# Refining an Antibody Fv Against a SUI1 Domain, One Mutant at a Time

The target is the SUI1 domain-containing protein from a Marinimicrobia bacterium, possibly one domain of a longer chain. Target sequence: MEEIPNREQNLRIHLDRKVGGKVLTVIRGYRGTSERLKELGKYLRSSCSTGGSVKNNEILIQGNFREKVRDLLQTKGYQAKLSGG

The binder is an antibody Fv, a VH paired with a VL. Starting sequences: VH: EVQLQESGPSLVKPSQTLSLTCSVTGDSISDSHWSWIRKFPGNKLEYMGYISYDGGAKYHPSLKSRISITRDTSKNQYYLQLNSVTTEDTATYYCARLPSSYWGQGTSVTVSS VL: DIVLTQSPATLSVTPGDSVSLSCRASQSVEFHLHWYQQKSHESPRLLIKYARLLASGIPSRFSGSGSGTDFTLSINSVETEDFGMYFCQQDYNPPSTFGGGTKLEIK

Here is the predicted structure of the unmutated complex.
Amino acid sequence: MEEIPNREQNLRIHLDRKVGGKVLTVIRGYRGTSERLKELGKYLRSSCSTGGSVKNNEILIQGNFREKVRDLLQTKGYQAKLSGG
Amino acid sequence: EVQLQESGPSLVKPSQTLSLTCSVTGDSISDSHWSWIRKFPGNKLEYMGYISYDGGAKYHPSLKSRISITRDTSKNQYYLQLNSVTTEDTATYYCARLPSSYWGQGTSVTVSS
Amino acid sequence: DIVLTQSPATLSVTPGDSVSLSCRASQSVEFHLHWYQQKSHESPRLLIKYARLLASGIPSRFSGSGSGTDFTLSINSVETEDFGMYFCQQDYNPPSTFGGGTKLEIK
Repeated sequence: MEEIPNREQNLRIHLDRKVGGKVLTVIRGYRGTSERLKELGKYLRSSCSTGGSVKNNEILIQGNFREKVRDLLQTKGYQAKLSGG
Repeated sequence: EVQLQESGPSLVKPSQTLSLTCSVTGDSISDSHWSWIRKFPGNKLEYMGYISYDGGAKYHPSLKSRISITRDTSKNQYYLQLNSVTTEDTATYYCARLPSSYWGQGTSVTVSS
Repeated sequence: DIVLTQSPATLSVTPGDSVSLSCRASQSVEFHLHWYQQKSHESPRLLIKYARLLASGIPSRFSGSGSGTDFTLSINSVETEDFGMYFCQQDYNPPSTFGGGTKLEIK
């Protein structure tokens, strides 16, 4: 399994809006093992005090935590940017 | 440009309930967590608790028996109720989204006979 | 509760001086440590988030460092608008807590 340094990851953080006005923060673009991604997902949802999951090589965080997630990822050395609008 | 504004009484008698409102503009309160903080005389800050994006609330353990944080998403407001106040609850109360500079201006509450 | 101890309690300086403010945690908060400035009759203003990230709109003369239990806020060439109270906050381990503050005042 190929793992790359955090600084070489190029993560994109999206906001998905659901019916009823609820939102998800979605992290895309991870390159590495599913286990490492699940560990990152657990860290992010714990740090945001919210729920979420890891599916299809993406991390899903319940709520609008795009800016907080960006800050947390950047502090861990990832290249992380807000995508879309 | 998220803005928060506290409102409520400035004087409350001991043993009564303190009730404050935070009015939020520029963002939906149903999308993130929203906090109450107070500053005591002597410049000590206390994190009181928050209401989560889904409407659940979490409280500082020392206040858990007498605090309630609720919301009304149709008004984009969230609320603090603090029961059985004493003079030790005299403070400036802030609503805020943390960590950030999105804090209300603060409302001074005195608990006195 | 994680206790945050700020030192010094008061720091008297002349504009143009460079200063460092300390915040020490009673147990590790990793990098989940934030710095605020509060001037008289104002609400707190976020300066530094997650130990070292400069908050939006904050001048680059402010910087943060540290991790774990020992944190520093640095102000390079203090300006007259910088006088006021400075607080650290951790949100690593519930309940979230604030430090007791450092007053930055003009000499």

Everything here about structure or binding is computed; nothing has been measured. "Superior" and "inferior by the score" therefore refer to predicted binding only. Residues are numbered sequentially along each chain.

In the starting model, VH covers target loops and strands. Its Asp31 and His33, both in CDR-H1, sit near Val23, Cys48, Ser49, Asn64 and Phe65, while Tyr53 in CDR-H2 reaches Thr50 and Gln62. VL covers the helical side: Phe31 and His32 in CDR-L1 meet Tyr43, and framework Lys49 and the CDR-L2 residues Tyr50, Arg52 and Leu53 lie along Asp71, Leu72 and Thr75.

Each mutant below is built on the current lead, which at first is the starting design. Try to guess each result from the replacement before reading on.

## 1. VL arginine 52 to leucine

This mutant replaces arginine 52 of CDR-L2 with leucine. It is level with the current lead by the score, so the lead stays as it is. The arginine side chain hydrogen-bonds to the backbone of target Thr75; Leu52 has no steady target contact, and VL Phe31 also stops packing on target Lys76. Presumably the arginine's single polar contact contributes little to the prediction.

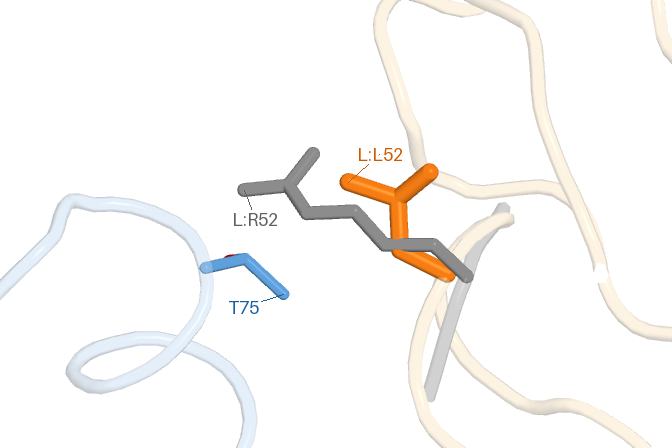
VL arginine 52 to leucine beside target Thr75, with the old side chain in gray, the new one in orange and the target in blue. The close-ups each come from a single predicted structure, whose polar contacts are dashed; a bond that most other predictions lack is treated as absent in the text.

## 2. VH tyrosine 53 to arginine, VL tyrosine 50 to arginine

Two tyrosines, one in CDR-H2 and one in CDR-L2, become arginines. The mutant is far inferior by the score, and the current lead is kept. VH Tyr53 hydrogen-bonds to target Thr50 and Gln62 and packs on Gln62; VL Tyr50 packs on Asp71, Leu72 and Thr75. With both replaced, the model cannot place either arginine dependably. A likely reason is that long charged chains are poor substitutes for aromatic ones here, but the pair does not show which replacement does the harm.

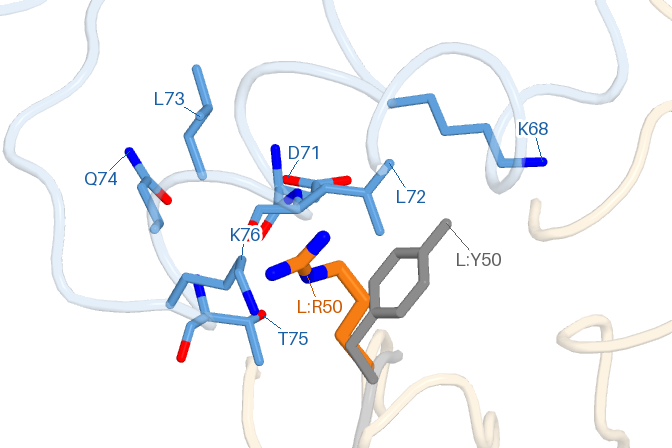
VL tyrosine 50 to arginine, laid onto the earlier design's pose, with target Lys68, Asp71, Leu72, Leu73, Gln74, Thr75 and Lys76.

## 3. VH tyrosine 53 to phenylalanine, VH proline 99 to leucine

Here tyrosine 53 of CDR-H2 becomes phenylalanine, and proline 99 of CDR-H3 becomes leucine. By the score this mutant, too, is far inferior, and it is set aside. Tyr53 has its hydrogen bonds to target Thr50 and Gln62, whereas Pro99 has no steady target contact; the model settles on no reliable position for either new residue. Phenylalanine lacks tyrosine's hydroxyl, which may matter beside those polar partners. The change at Pro99 could be equally to blame.

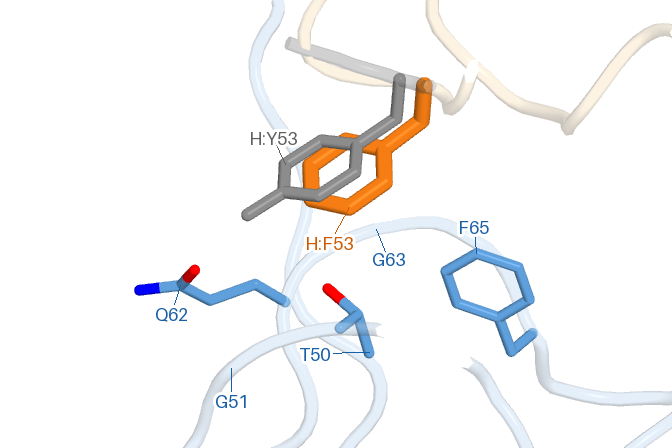
VH tyrosine 53 to phenylalanine, laid onto the earlier design's pose, with target Thr50, Gly51, Gln62, Gly63 and Phe65.

## 4. VH tyrosine 50 to tryptophan, VL leucine 53 to asparagine

The replacements are tyrosine 50 to tryptophan in CDR-H2 and leucine 53 to asparagine in CDR-L2. Together they make a mutant that is inferior by the score, and the current lead does not change. VH Tyr50 only grazes target Ser49, while Trp50 packs against it. On VL, Leu53 packs on Asp71, but Asn53 instead hydrogen-bonds to Thr75. Each new residue has a contact to show, so the contacts alone do not explain the drop.

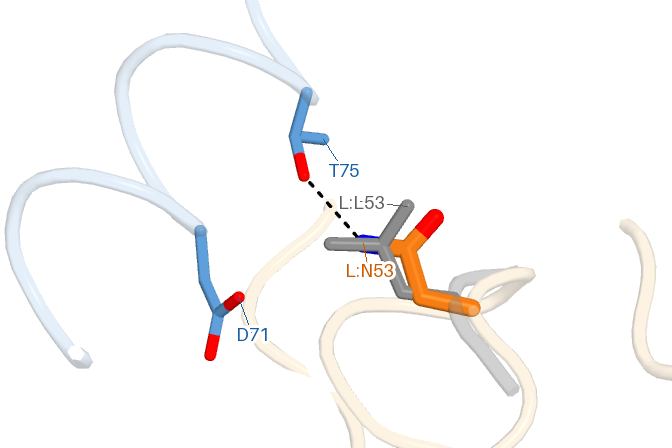
VL leucine 53 to asparagine, with target Asp71 and Thr75.

## 5. VL phenylalanine 31 to tryptophan

A single replacement in CDR-L1 puts tryptophan where phenylalanine 31 was. The result is inferior by the score, and the mutant is not carried forward. Phe31 packs on target Tyr43, Thr75 and Lys76. Trp31 keeps the packing on Thr75 and gains a hydrogen bond to Tyr43, but no longer packs on Tyr43 or Lys76. The larger side chain is perhaps simply too bulky for this spot.

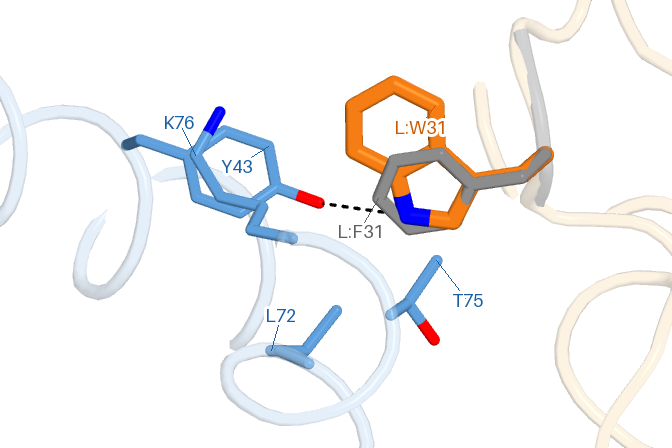
VL phenylalanine 31 to tryptophan, with target Tyr43, Leu72, Thr75 and Lys76.

## 6. VL tyrosine 50 to valine, VL leucine 53 to isoleucine

Both replacements fall in CDR-L2: tyrosine 50 to valine and leucine 53 to isoleucine. The score puts this mutant level with the current lead, which stays in place. Val50 still packs on target Asp71 but gives up Leu72 and Thr75, and Ile53 packs on Asp71 just as Leu53 does. Elsewhere, VL Asp91 gains a salt bridge with target Lys68, while VL Phe31 loses its packing on Lys76 and VL His32 its packing on Tyr43. These gains and losses may roughly cancel.

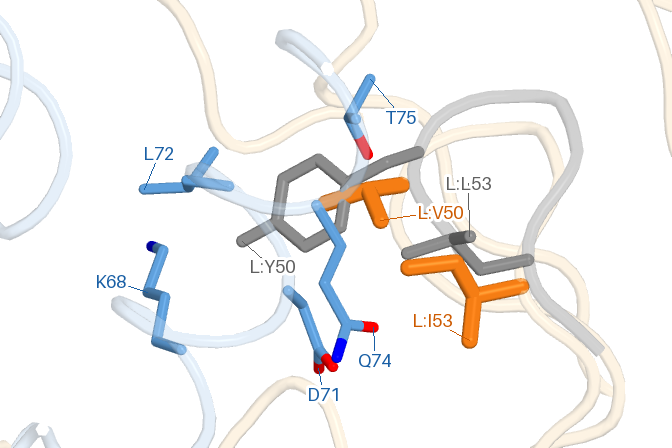
VL tyrosine 50 to valine and leucine 53 to isoleucine, with target Lys68, Asp71, Leu72, Gln74 and Thr75.

## 7. VL lysine 49 to histidine

Lysine 49, a framework residue beside CDR-L2, is replaced by histidine. This mutant is far inferior by the score, leaving the current lead untouched. Lys49 forms a salt bridge with target Asp71 and packs on it, despite sitting close to the like-charged Arg70. His49 has no dependable modelled position. Histidine is usually mostly uncharged at neutral pH, so the likely loss is a firm positive partner for Asp71.

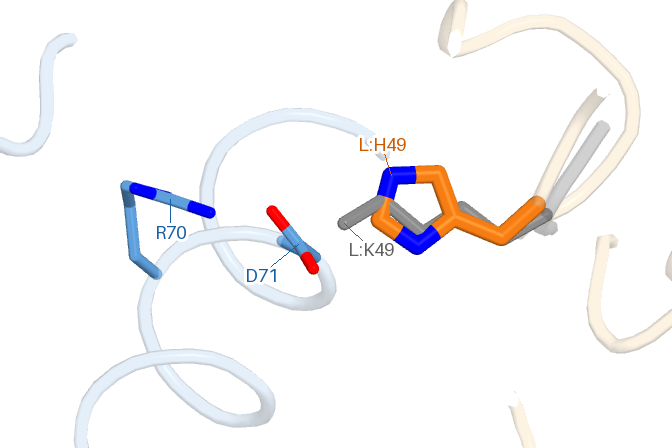
VL lysine 49 to histidine, with target Arg70 and Asp71.

## 8. VH histidine 33 to tyrosine

In CDR-H1, histidine 33 gives way to tyrosine. By the score the mutant is far inferior, and the current lead carries on. The His33 side chain hydrogen-bonds to the backbone of target Cys48 and Ser49, and it packs on Ser49 and Phe65. For Tyr33 the model finds no trustworthy placement. The larger side chain may not fit where histidine does.

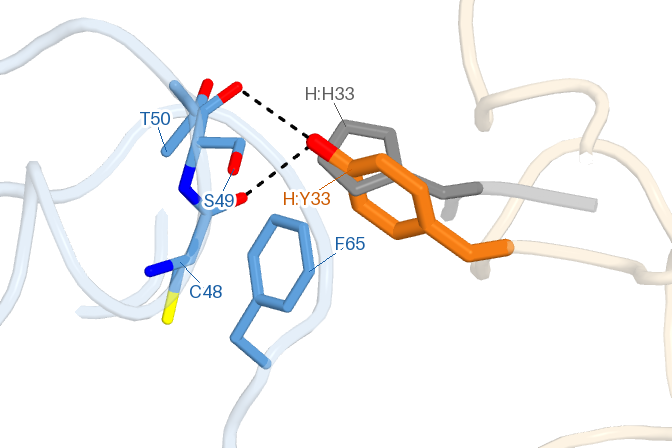
VH histidine 33 to tyrosine, with target Cys48, Ser49, Thr50 and Phe65.

## 9. VL phenylalanine 31 to leucine, VL leucine 53 to arginine

This mutant combines phenylalanine 31 to leucine in CDR-L1 with leucine 53 to arginine in CDR-L2. It is inferior by the score and is dropped. Leu31 packs on target Thr75 but not on Tyr43 or Lys76. Arg53 looks busy: it forms a salt bridge with Asp71, hydrogen-bonds to Gln74, and packs on Gln74 and Thr75. Meanwhile VL Arg52 loses its hydrogen bond to the Thr75 backbone. The longer list of contacts at position 53 does not bring a better prediction, and the contacts do not say why.

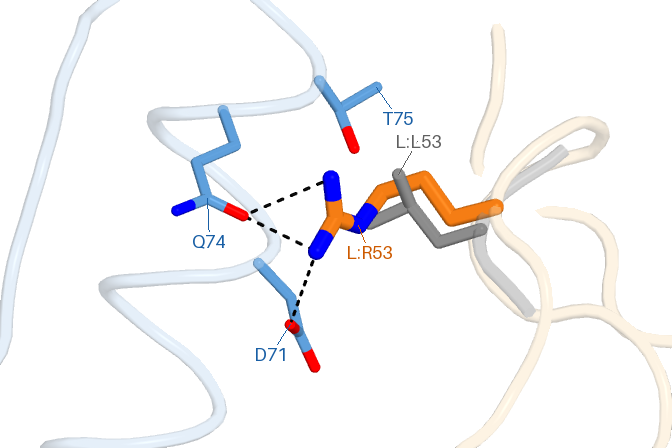
VL leucine 53 to arginine, with target Asp71, Gln74 and Thr75.

## 10. VL phenylalanine 31 to tryptophan, VL leucine 53 to histidine

Tryptophan returns at position 31 of CDR-L1, now with leucine 53 to histidine in CDR-L2. The pair is far inferior by the score, so the current lead remains. Neither Trp31 nor His53 receives a reliable modelled position, and the packing of Phe31 and Leu53 has no clear successor. Tryptophan 31 alone is inferior by a smaller margin, which suggests that polar histidine adds to the trouble.

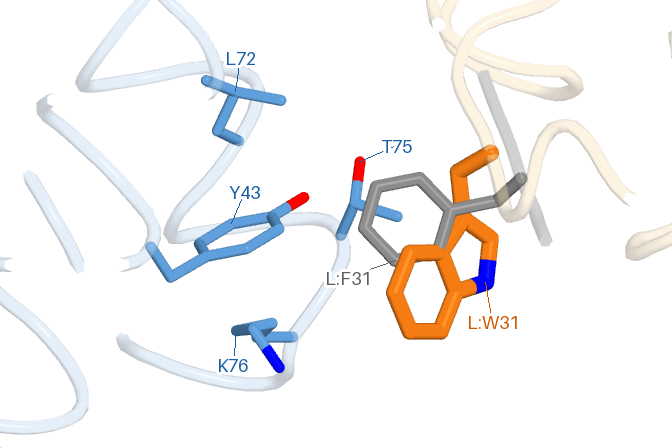
VL phenylalanine 31 to tryptophan, with target Tyr43, Leu72, Thr75 and Lys76.

## 11. VH aspartate 31 to tryptophan, VH serine 32 to asparagine

Two neighbours in CDR-H1 change: aspartate 31 to tryptophan and serine 32 to asparagine. The mutant is superior by the score and becomes the current lead, carrying both replacements forward. Asp31 packs on target Val23 and shares a backbone-to-backbone hydrogen bond with Asn64. Trp31 keeps both contacts, adds packing on Arg17 and Asn64, and its side chain hydrogen-bonds to the Gly21 backbone. Ser32 makes only slight contact with Asn64 and Phe65; the Asn32 side chain hydrogen-bonds to the Asn64 backbone and packs on Phe65. VH Tyr53 also begins to pack on Thr50. Tryptophan's large aromatic surface probably helps, though the two replacements are not separated.

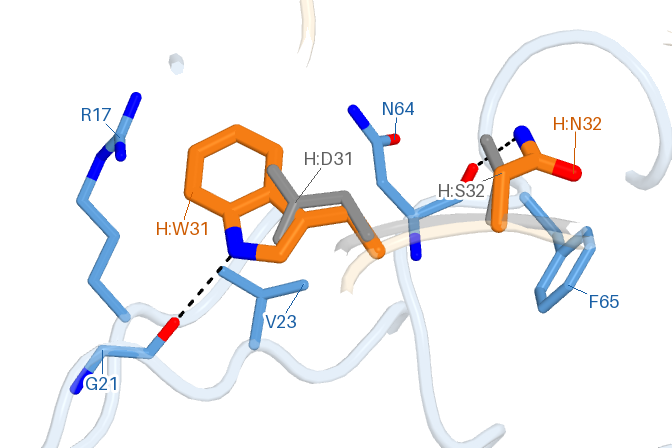
VH aspartate 31 to tryptophan and serine 32 to asparagine, with target Arg17, Gly21, Val23, Asn64 and Phe65.

## 12. VH tryptophan 31 to asparagine, VL leucine 53 to tyrosine

Position 31 of CDR-H1 changes again, from tryptophan to asparagine, alongside leucine 53 to tyrosine in CDR-L2. Against the current lead this mutant is inferior by the score, so Trp31 and Leu53 both stay. Asn31 holds on to Val23 and the backbone hydrogen bond with Asn64, but loses the packing on Arg17 and Asn64 and the hydrogen bond to Gly21. Tyr53 of VL hydrogen-bonds to the Gln74 backbone and packs on Gln74 and Thr75, no longer on Asp71, while VL Arg52 loses its bond to Thr75. The smaller asparagine plausibly covers too little of the target, but Tyr53 may share the blame.

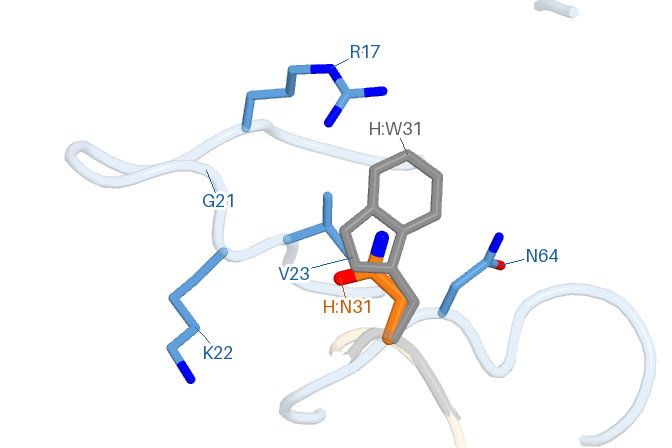
VH tryptophan 31 to asparagine, with target Arg17, Gly21, Lys22, Val23 and Asn64.

## 13. VL lysine 49 to glutamate

Framework lysine 49 is now replaced by glutamate. The outcome is far inferior by the score, and the lysine remains in the current lead. Its salt bridge with target Asp71 cannot survive this change, and Glu49 has no dependable modelled position. Two negative charges would be expected to repel; having Arg70 nearby evidently does not compensate in the prediction.

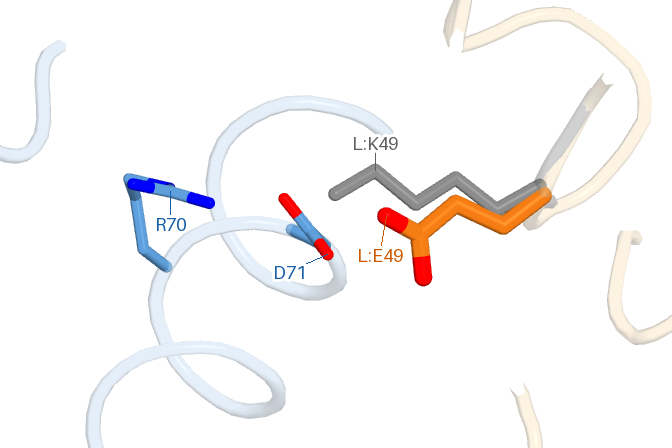
VL lysine 49 to glutamate, laid onto the earlier design's pose, with target Arg70 and Asp71.

## 14. VH serine 28 to isoleucine, VL arginine 52 to phenylalanine

Serine 28 in CDR-H1 becomes isoleucine, and arginine 52 in CDR-L2 becomes phenylalanine. This mutant is superior by the score; it is the new current lead, with both replacements kept. Position 28 has no steady target contact before or after. Phe52 trades the arginine's hydrogen bond to the Thr75 backbone for packing on Thr75, and VL Tyr50 now packs there too. In exchange, VH Trp31 stops packing on Arg17 and VL Phe31 on Lys76. An aromatic ring beside Thr75 is the more visible candidate for the gain, but a contribution from Ile28 cannot be excluded.

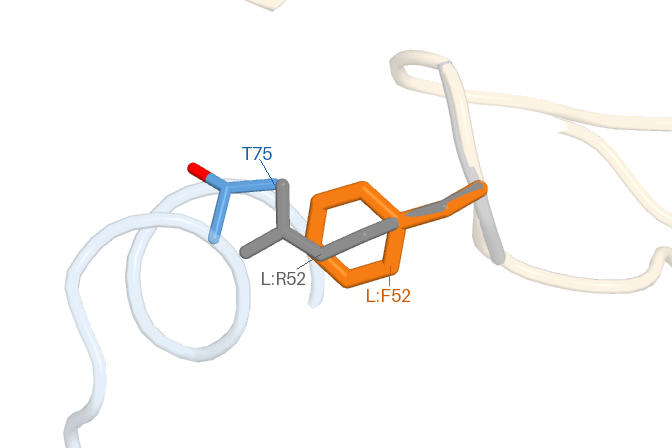
VL arginine 52 to phenylalanine, with target Thr75.

## 15. VL phenylalanine 31 to valine

Phenylalanine 31 of CDR-L1 is replaced by valine, with nothing else altered. The mutant is superior by the score and takes over as the current lead. In the preceding model Phe31 has no steady target contact, whereas Val31 packs on Thr75, and VH Trp31 recovers its packing on Arg17. A small nonpolar side chain probably suits this position better than a bulky one, at least with Phe52 nearby in the sequence.

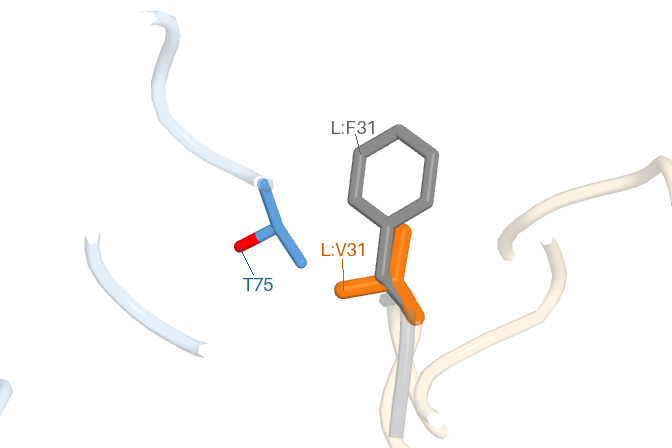
VL phenylalanine 31 to valine, with target Thr75.

## 16. VH tyrosine 50 to glutamine

This time tyrosine 50 of CDR-H2 becomes glutamine. The score calls it level, and the current lead keeps its tyrosine. Tyr50 makes only marginal contact with target Ser49, and Gln50 makes no steady contact at all. With so little at stake, a neutral result is unsurprising.

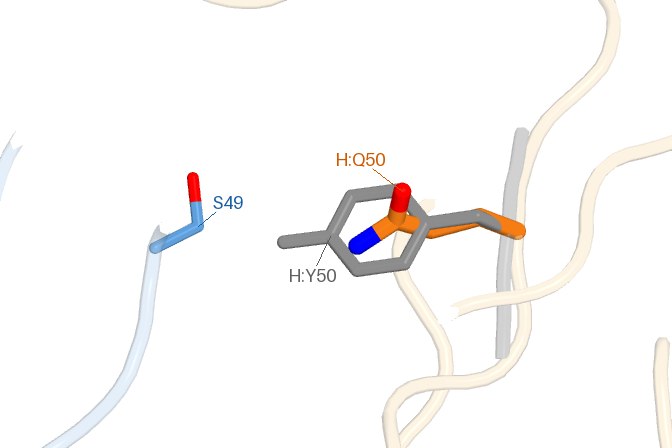
VH tyrosine 50 to glutamine, with target Ser49.

## 17. VH tryptophan 31 to leucine, VL histidine 32 to valine

Tryptophan 31 of CDR-H1 becomes leucine while histidine 32 of CDR-L1 becomes valine. Such a mutant is far inferior by the score, and neither replacement is adopted. Leu31 still packs on target Val23 and keeps the backbone hydrogen bond with Asn64, but the contacts with Arg17 and Gly21 and the packing on Asn64 disappear. His32 hydrogen-bonds to Tyr43 and packs on it; Val32 has no steady target contact. Valine's side chain cannot form a hydrogen bond, which may account for part of the loss, but the two changes are not separated.

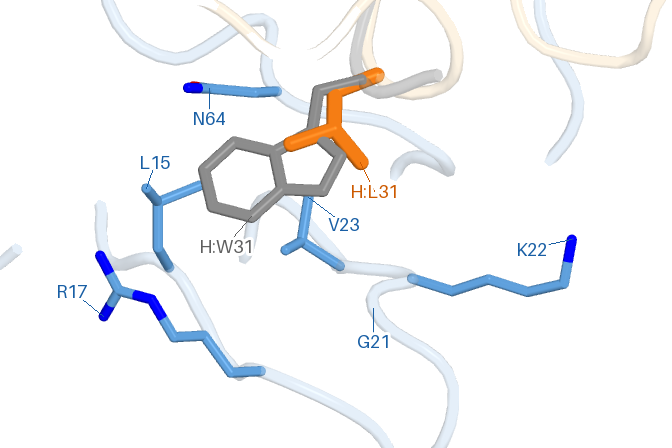
VH tryptophan 31 to leucine, with target Leu15, Arg17, Gly21, Lys22, Val23 and Asn64.

## 18. VH serine 52 to alanine

Serine 52 of CDR-H2 is replaced by alanine. By the score the mutant is level, so the current lead stands. Neither residue has a steady target contact, which fits the absence of any clear effect.

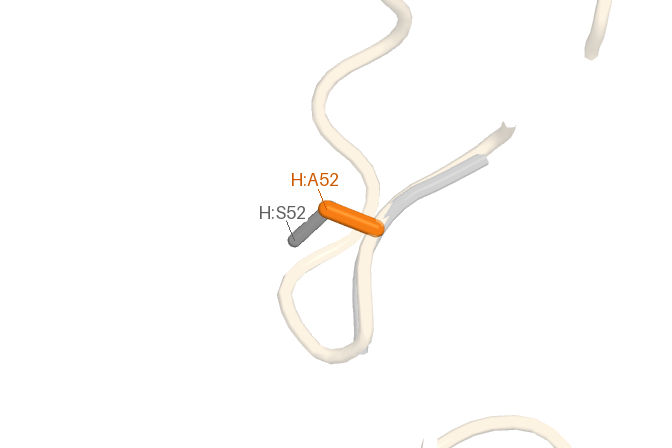
VH serine 52 to alanine, with no target residue close enough to be drawn.

## The final design

The overall best is the mutant with VL valine 31. It differs from the start by isoleucine 28, tryptophan 31 and asparagine 32 in VH, and by valine 31 and phenylalanine 52 in VL. It is far superior to the starting design by the score, and its interface is modelled with confidence. Final sequences: VH: EVQLQESGPSLVKPSQTLSLTCSVTGDIISWNHWSWIRKFPGNKLEYMGYISYDGGAKYHPSLKSRISITRDTSKNQYYLQLNSVTTEDTATYYCARLPSSYWGQGTSVTVSS VL: DIVLTQSPATLSVTPGDSVSLSCRASQSVEVHLHWYQQKSHESPRLLIKYAFLLASGIPSRFSGSGSGTDFTLSINSVETEDFGMYFCQQDYNPPSTFGGGTKLEIK

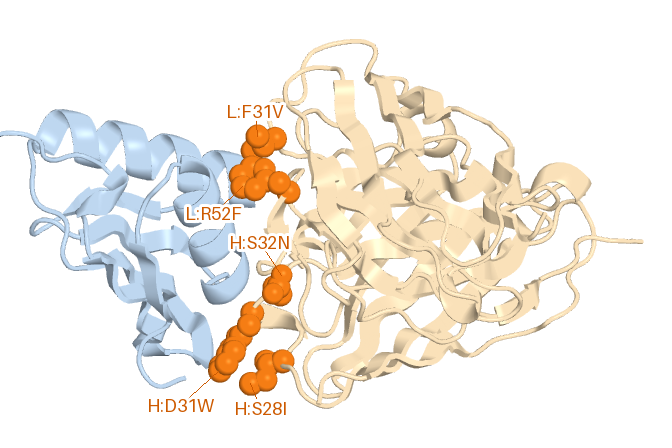
The whole final complex, with the target in pale blue, the binder in pale orange and the side chains that differ from the start as orange spheres.

## What this target wants from a binder

On the VH side, the predictions favor a large aromatic residue at position 31, reaching Arg17, Gly21, Val23 and Asn64. Both retreats from tryptophan score worse, though each comes with a second change. Asparagine 32 accompanies the tryptophan and is never tested alone. Histidine 33 is best left in place, since tyrosine alone is far inferior. Tyrosine 53, with both polar and packing contacts, also looks worth keeping, but its two failed replacements each have a partner.

On the VL side, the clearest requirement is a positive charge at position 49 to face Asp71; histidine and glutamate each fail alone. Position 31 favors small, nonpolar valine over phenylalanine, and tryptophan should be avoided. Phenylalanine 52 looks promising against Thr75, with its credit shared with VH isoleucine 28. Position 53 seems to prefer a nonpolar side chain: isoleucine is tolerated, while asparagine, arginine, histidine and tyrosine all appear in inferior mutants, always with a partner. Histidine 32 is a sensible residue to keep for Tyr43, on similarly shared evidence. Tyrosine 50 tolerates valine alongside isoleucine 53, while arginine there appears only in a far inferior pair.

VH positions 50 and 52 offer little leverage: glutamine and alanine, respectively, change nothing clear. Finally, more contacts do not guarantee a better prediction, as VL arginine 53 shows.